# Nanobody substitutions against a SnoaL-like domain-containing protein

The target was a SnoaL-like domain-containing protein from Pseudomonadota.

Target sequence: MSNQIEHQRISALLDREEIRILRQHYSELLDGNNAERMDEVFTEDAEVVVTVGSMKGIAAIKQSLADAYQQFDTQQRAHFPFVHAITNHNIIITGENSATGSCYLLDLVTDRPSAQHPFLLVGRYQDEYARVNGEWRIAKTALDVVWPHAESDK

Starting nanobody, numbered sequentially rather than by an antibody scheme: QVQLVESGGGSVQAGGSLRLSCAASGRTDGNFAMAWFRQAPGKERENVAVISNNGETAYYAESVKGRFTISRDNAKNTVYLQMNSLKPEDTAVYYCAAAVWWSGPYNRPEGYGYWGQGTQVTVSS

All structures and effects on binding were computed, and none was measured experimentally.

## Asn53Asp and Gly111Arg

Predicted binding worsened with Asn53Asp and Gly111Arg, and the starting nanobody remained the working design. In CDR2, Asn53 had rested against target Gly53 and hydrogen-bonded to the backbone of target Ser54, whereas aspartate only grazed both. That loss may reflect the missing amide donor. In CDR3, Arg111 gained a backbone hydrogen bond with target Gln71 and contact with target Leu120, but binder Ser103 lost its bond to target Thr51.

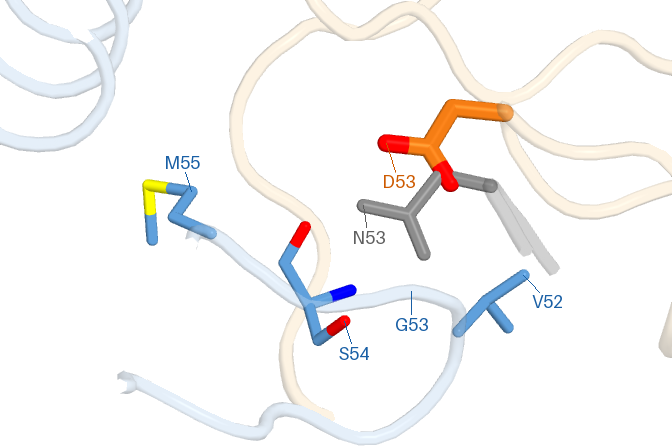
Asn53Asp near target Gly53 and Ser54, with the old side chain gray, the new one orange and target residues blue. The close-ups each come from a single predicted structure, whose polar contacts are dashed; a bond that most other predictions lack is treated as absent in the text.

## Tyr106Ala

Tyr106Ala amounted to a large downgrade in predicted binding and was dropped. The CDR3 tyrosine had lain against target Ala150, and with alanine the nanobody could not be placed reliably. A large side chain here may have supported the loop as well as touching the target.

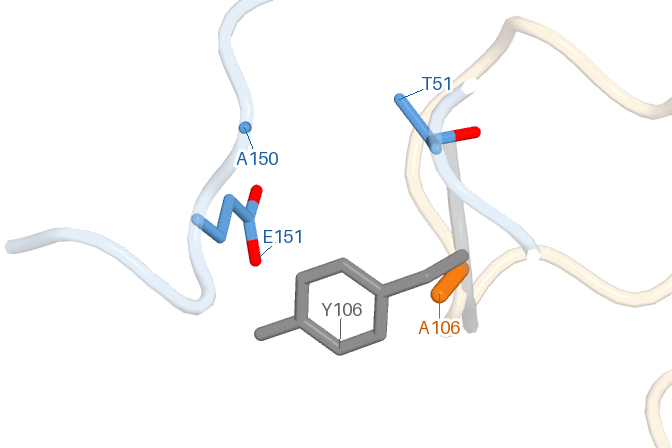
Tyr106Ala beside target Thr51, Ala150 and Glu151.

## Pro105Leu and Asn107Leu

The predicted effect of Pro105Leu and Asn107Leu on binding was negative, so neither was kept. Pro105 had contacted target Pro148 and Ala150; leucine reached Leu120, Leu121 and Pro148. Leu107 retained the asparagine's contact with target Ala150. However, the pose shifted, and binder Trp102 and Ser103 lost backbone hydrogen bonds with target Thr51, which may have outweighed the added hydrophobic contact.

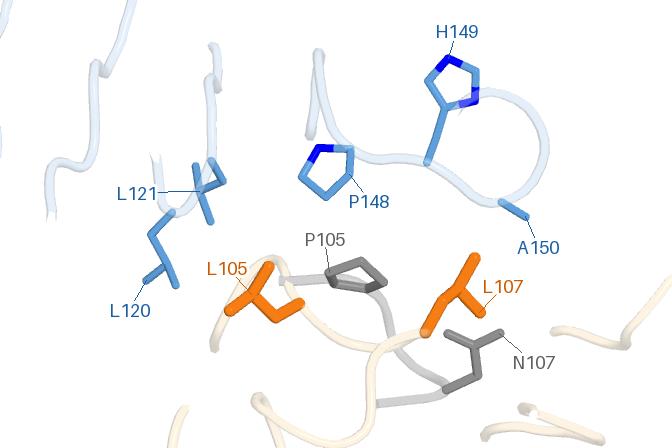
Pro105Leu and Asn107Leu with target Leu120, Leu121, Pro148 and Ala150.

## Tyr112Gly

Tyr112Gly greatly weakened predicted binding and was discarded. This CDR3 tyrosine had only brushed target Gln71, yet the glycine design had no dependable binding pose. So small a contact did not explain the result, and the ring may instead have stabilized the loop.

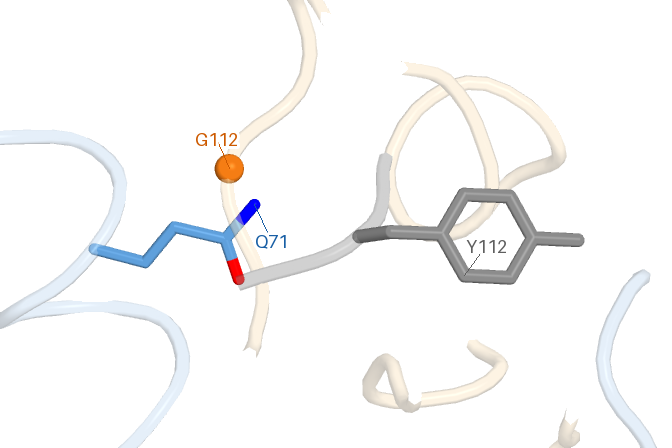
Tyr112Gly near target Gln71, with the variant overlaid on the earlier design's pose.

## Ser52Asp

Predicted binding improved with Ser52Asp, which entered the working design. The CDR2 serine had made marginal contact with target Val52 and Gly53, while aspartate settled against Gly53. Binder Trp101 gained contact with target Ala68, and binder Trp102 gained packing and another backbone hydrogen bond at target Thr51. Aspartate formed no salt bridge with the target, so the benefit may have come from better seating of CDR3.

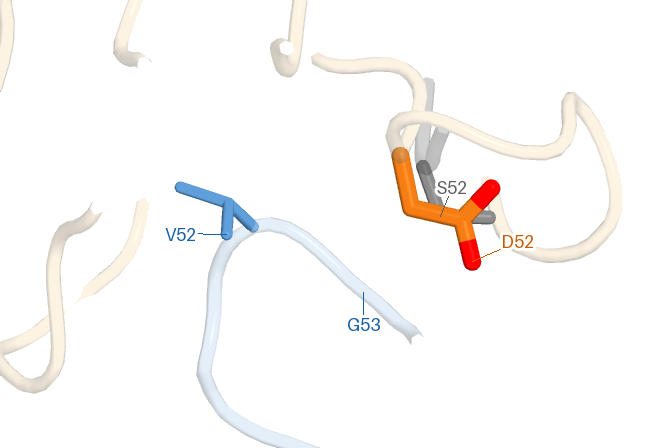
Ser52Asp beside target Val52 and Gly53.

## Asp52Lys and Glu110Asp

Asp52Lys with Glu110Asp was a predicted downgrade to binding, and the working design kept Asp52 and Glu110. Lysine touched target Val52 as well as Gly53, and CDR3 residue 110 remained at the fringe of target Gln71 and Phe72. Binder Trp102 lost its recent gains at target Thr51, consistent with a supporting role for Asp52, although the two substitutions were not separated.

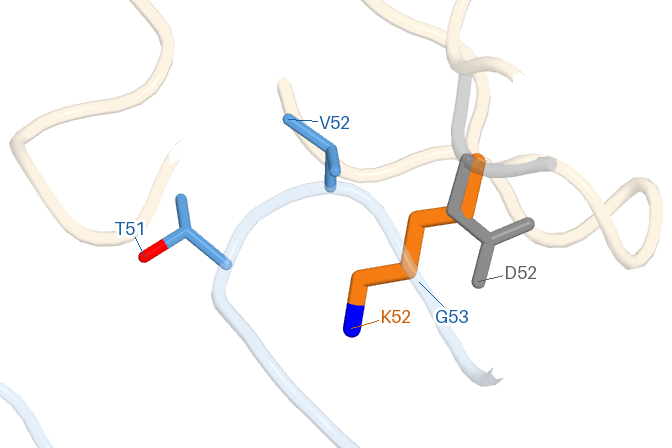
Asp52Lys beside target Thr51, Val52 and Gly53.

## Trp101Lys and Ser103Glu

The predicted effect of Trp101Lys and Ser103Glu on binding was positive, and both were carried forward. Trp101 had occupied a largely hydrophobic site that included target Val48, Val50, Met55 and Leu65. In a shifted pose, Lys101 lay along target Phe72, Phe82 and Leu120, hydrogen-bonded to His84 and formed a salt bridge with Asp107. Residue 103 exchanged a backbone bond to target Thr51 for hydrogen bonds to Tyr26, His84 and Tyr125.

Binder Trp102 now filled the site vacated by Trp101. The pair thus appeared to satisfy polar groups among the target's hydrophobic residues while preserving an aromatic anchor. Neither substitution was tested alone.

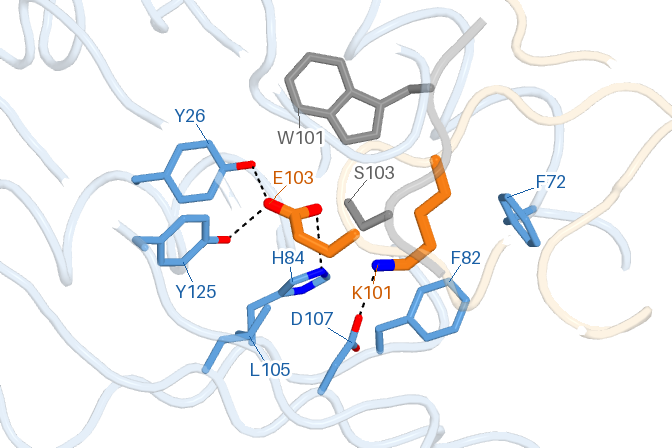
Trp101Lys and Ser103Glu among target Tyr26, Phe72, Phe82, His84, Asp107 and Tyr125.

## Trp102Tyr

Trp102Tyr sharply weakened predicted binding and was not retained. Tryptophan had nestled among target Tyr26, Phe42, Val48, Val50, Met55, Ile61 and Leu65, with a hydrogen bond to Ser64 and backbone bonds to Thr51. Tyrosine contacted target Ala68 and Phe72 instead. The pose moved, and binder Asn53 lost its hold on target Val52 and Gly53. The site probably required the size and shape of the indole ring.

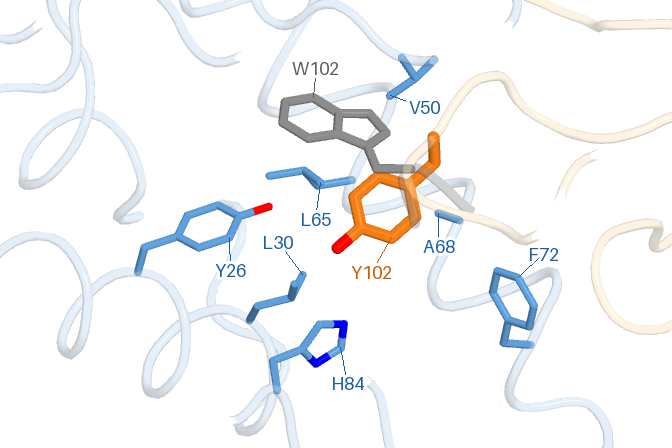
Trp102Tyr with target Tyr26, Val50, Leu65, Ala68 and Phe72.

## Ala99Phe

Predicted binding worsened greatly with Ala99Phe, leaving the working design unchanged. Alanine, near the start of CDR3, had scarcely touched target Val52, and the phenylalanine design gave no reliable pose. There may have been no room for a ring at the base of the loop.

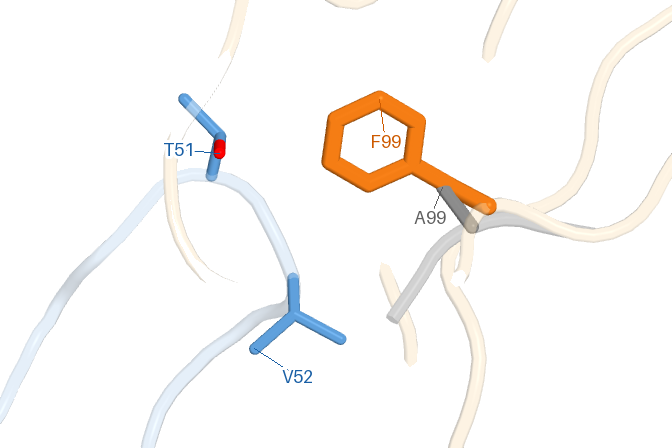
Ala99Phe near target Thr51 and Val52.

## Pro105Ile and Asn107Tyr

Pro105Ile with Asn107Tyr represented a large predicted downgrade to binding, and the pair was set aside. Isoleucine added target Leu121 to the proline's contacts with Leu120 and Pro148. Tyrosine lay against target Pro148, His149 and Ala150, which asparagine had only skimmed, and hydrogen-bonded to the Pro148 backbone. In CDR2, however, binder Asn53 lost packing against target Val52 and Gly53, and binder Asn54 lost its bond to the target Ser54 backbone. The local gains may have come at the expense of the wider fit.

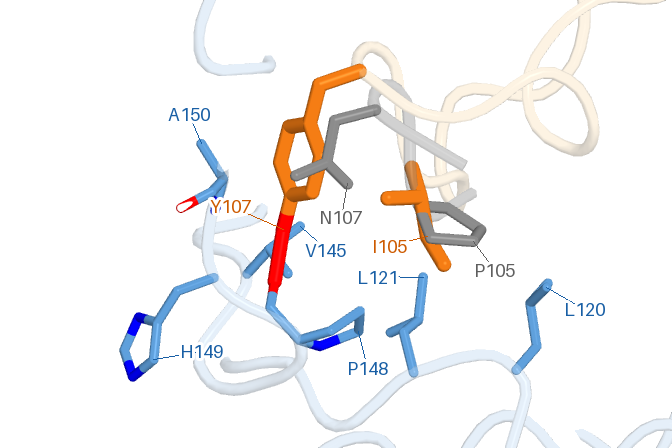
Pro105Ile and Asn107Tyr with target Leu120, Leu121, Pro148, His149 and Ala150.

## Glu56Lys, Ala58Thr, Tyr106Ser and Arg108Ser

The predicted effect of Glu56Lys, Ala58Thr, Tyr106Ser and Arg108Ser on binding was strongly negative, and all were dropped. Binder positions 56, 58 and 108 had at most marginal target contact before and after. Tyr106, which in this pose rested on target Thr51, gave way to a serine that hardly reached it. Binder Trp102 also lost contact with target Phe42. The result agreed with Tyr106Ala in suggesting a need for bulk at 106, but could not be assigned to one substitution.

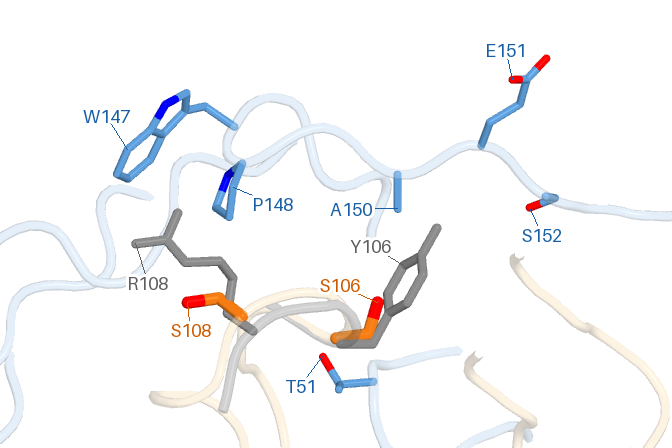
Tyr106Ser and Arg108Ser near target Thr51, Trp147 and Pro148.

## Pro105Ile, Tyr106Arg, Asn107Tyr and Gly111Leu

Together, Pro105Ile, Tyr106Arg, Asn107Tyr and Gly111Leu improved predicted binding and joined the working design. Ile105 fitted against target Leu121, Val145 and Pro148. Tyr107 lay along target His149, Ala150 and Asp153, hydrogen-bonding to the backbone of the first two and to Asp153. Arg106 kept the tyrosine's contact with target Thr51 and added a hydrogen bond to its backbone. Leu111 also reached Thr51, where glycine had made no lasting contact.

Because Ile105 and Tyr107 had fared poorly as a pair, the difference lay with Arg106, Leu111 or both, possibly through a firmer grip on target Thr51.

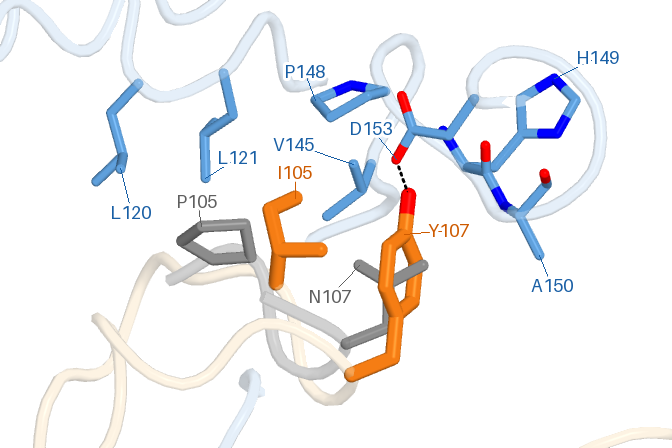
Pro105Ile and Asn107Tyr with target Leu121, Val145, Pro148, His149, Ala150 and Asp153.

## Gly104Glu and Leu111Tyr

Predicted binding fell steeply with Gly104Glu and Leu111Tyr, and neither was adopted. Glu104 preserved the glycine's backbone hydrogen bond with target Thr51. Tyr111 left Thr51 to contact target Leu120 and bond to its backbone, while binder Arg106 lost its bond to Thr51. A loosened hold on that residue, or strain from replacing a loop glycine, could have accounted for the decline.

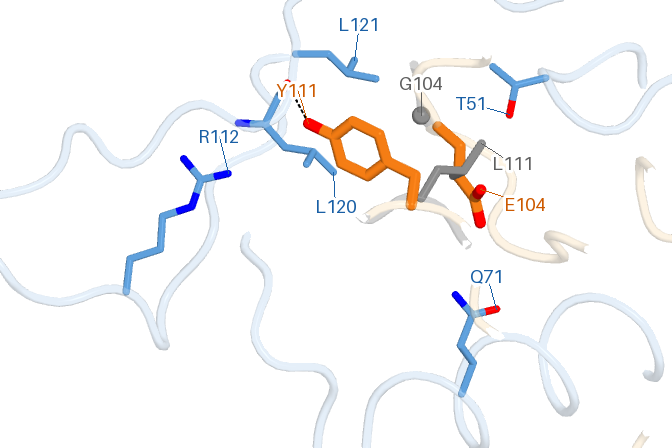
Gly104Glu and Leu111Tyr with target Thr51, Gln71 and Leu120.

## Asp52Pro and Glu103His

Asp52Pro with Glu103His was a major downgrade in predicted binding and was discarded. Proline lost the aspartate's contact with target Gly53. Histidine removed a negative charge close to target Asp107 and kept hydrogen bonds to target His84 and Tyr125, but not to Tyr26. Binder Arg27 also lost its salt bridge with target Asp67. Either a distorted CDR2 or an incomplete polar network may have been responsible.

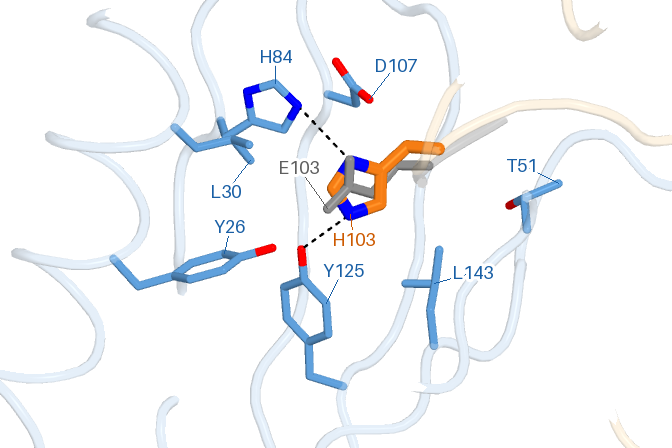
Glu103His among target Tyr26, His84, Asp107 and Tyr125.

## Asn31Thr, Trp102His, Ile105Trp and Arg108His

The predicted effect of Asn31Thr, Trp102His, Ile105Trp and Arg108His on binding was markedly negative, so the working design stood. In CDR1, Thr31 lost the asparagine's contact with target Met55. His102 retained only target Val50, Met55 and Leu65 from the tryptophan's site and lost its hydrogen bonds. Trp105 traded target Leu121 for Ala150, and His108 lost the arginine's salt bridge with target Asp153. Underfilling the Trp102 site was a plausible contributor, given Trp102Tyr, but was not isolated here.

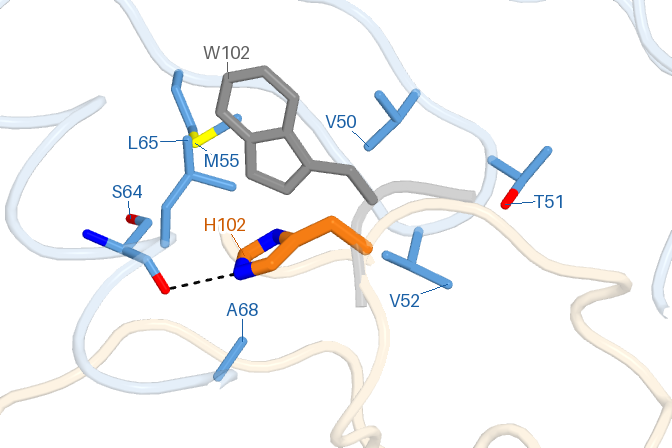
Trp102His with target Val50, Thr51, Met55, Ser64 and Leu65.

## The final design and the target's preferences

The best design combined Ser52Asp, Trp101Lys, Ser103Glu, Pro105Ile, Tyr106Arg, Asn107Tyr and Gly111Leu. Its interface was modelled with confidence, and its predicted binding was far better than that of the starting nanobody.

Final sequence: QVQLVESGGGSVQAGGSLRLSCAASGRTDGNFAMAWFRQAPGKERENVAVIDNNGETAYYAESVKGRFTISRDNAKNTVYLQMNSLKPEDTAVYYCAAAVKWEGIRYRPELYGYWGQGTQVTVSS

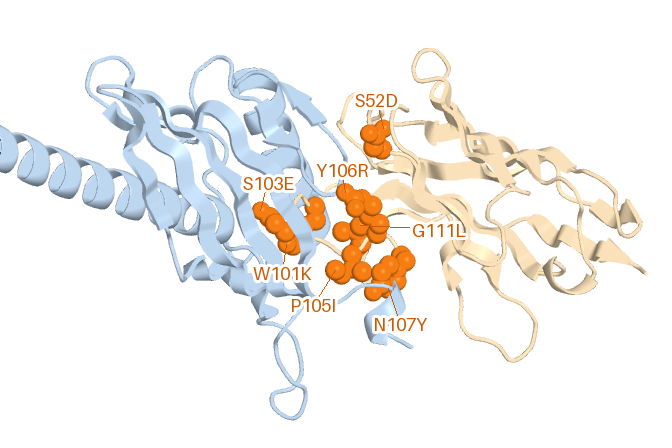
The final complex, with the target pale blue, the binder pale orange and side chains that differ from the start as orange spheres.

The predictions favored an interface centered on CDR3. Binder position 102 called for tryptophan in the hydrophobic site around target Val48, Val50, Met55 and Leu65. It was best flanked by Lys101, a long cation reaching target Asp107, and Glu103, a hydrogen-bond acceptor for target Tyr26, His84 and Tyr125.

The favored design also held target Thr51 through the backbone of binder residues 102 and 104, together with Arg106 and Leu111. In that setting, branched hydrophobic Ile105 suited target Leu121, Val145 and Pro148, while aromatic Tyr107 and cationic Arg108 engaged target Asp153. Binder Asp52, Asn53 and Asn54 supplied short polar side chains along target Val52 to Ser54, and binder Arg27 paired with target Asp67.

The predictions disfavored smaller rings at binder position 102, a bulky ring at 99, and stripping the large side chain from 106 or 112. They also argued against new contacts gained at the cost of those with target Thr51 through Ser54.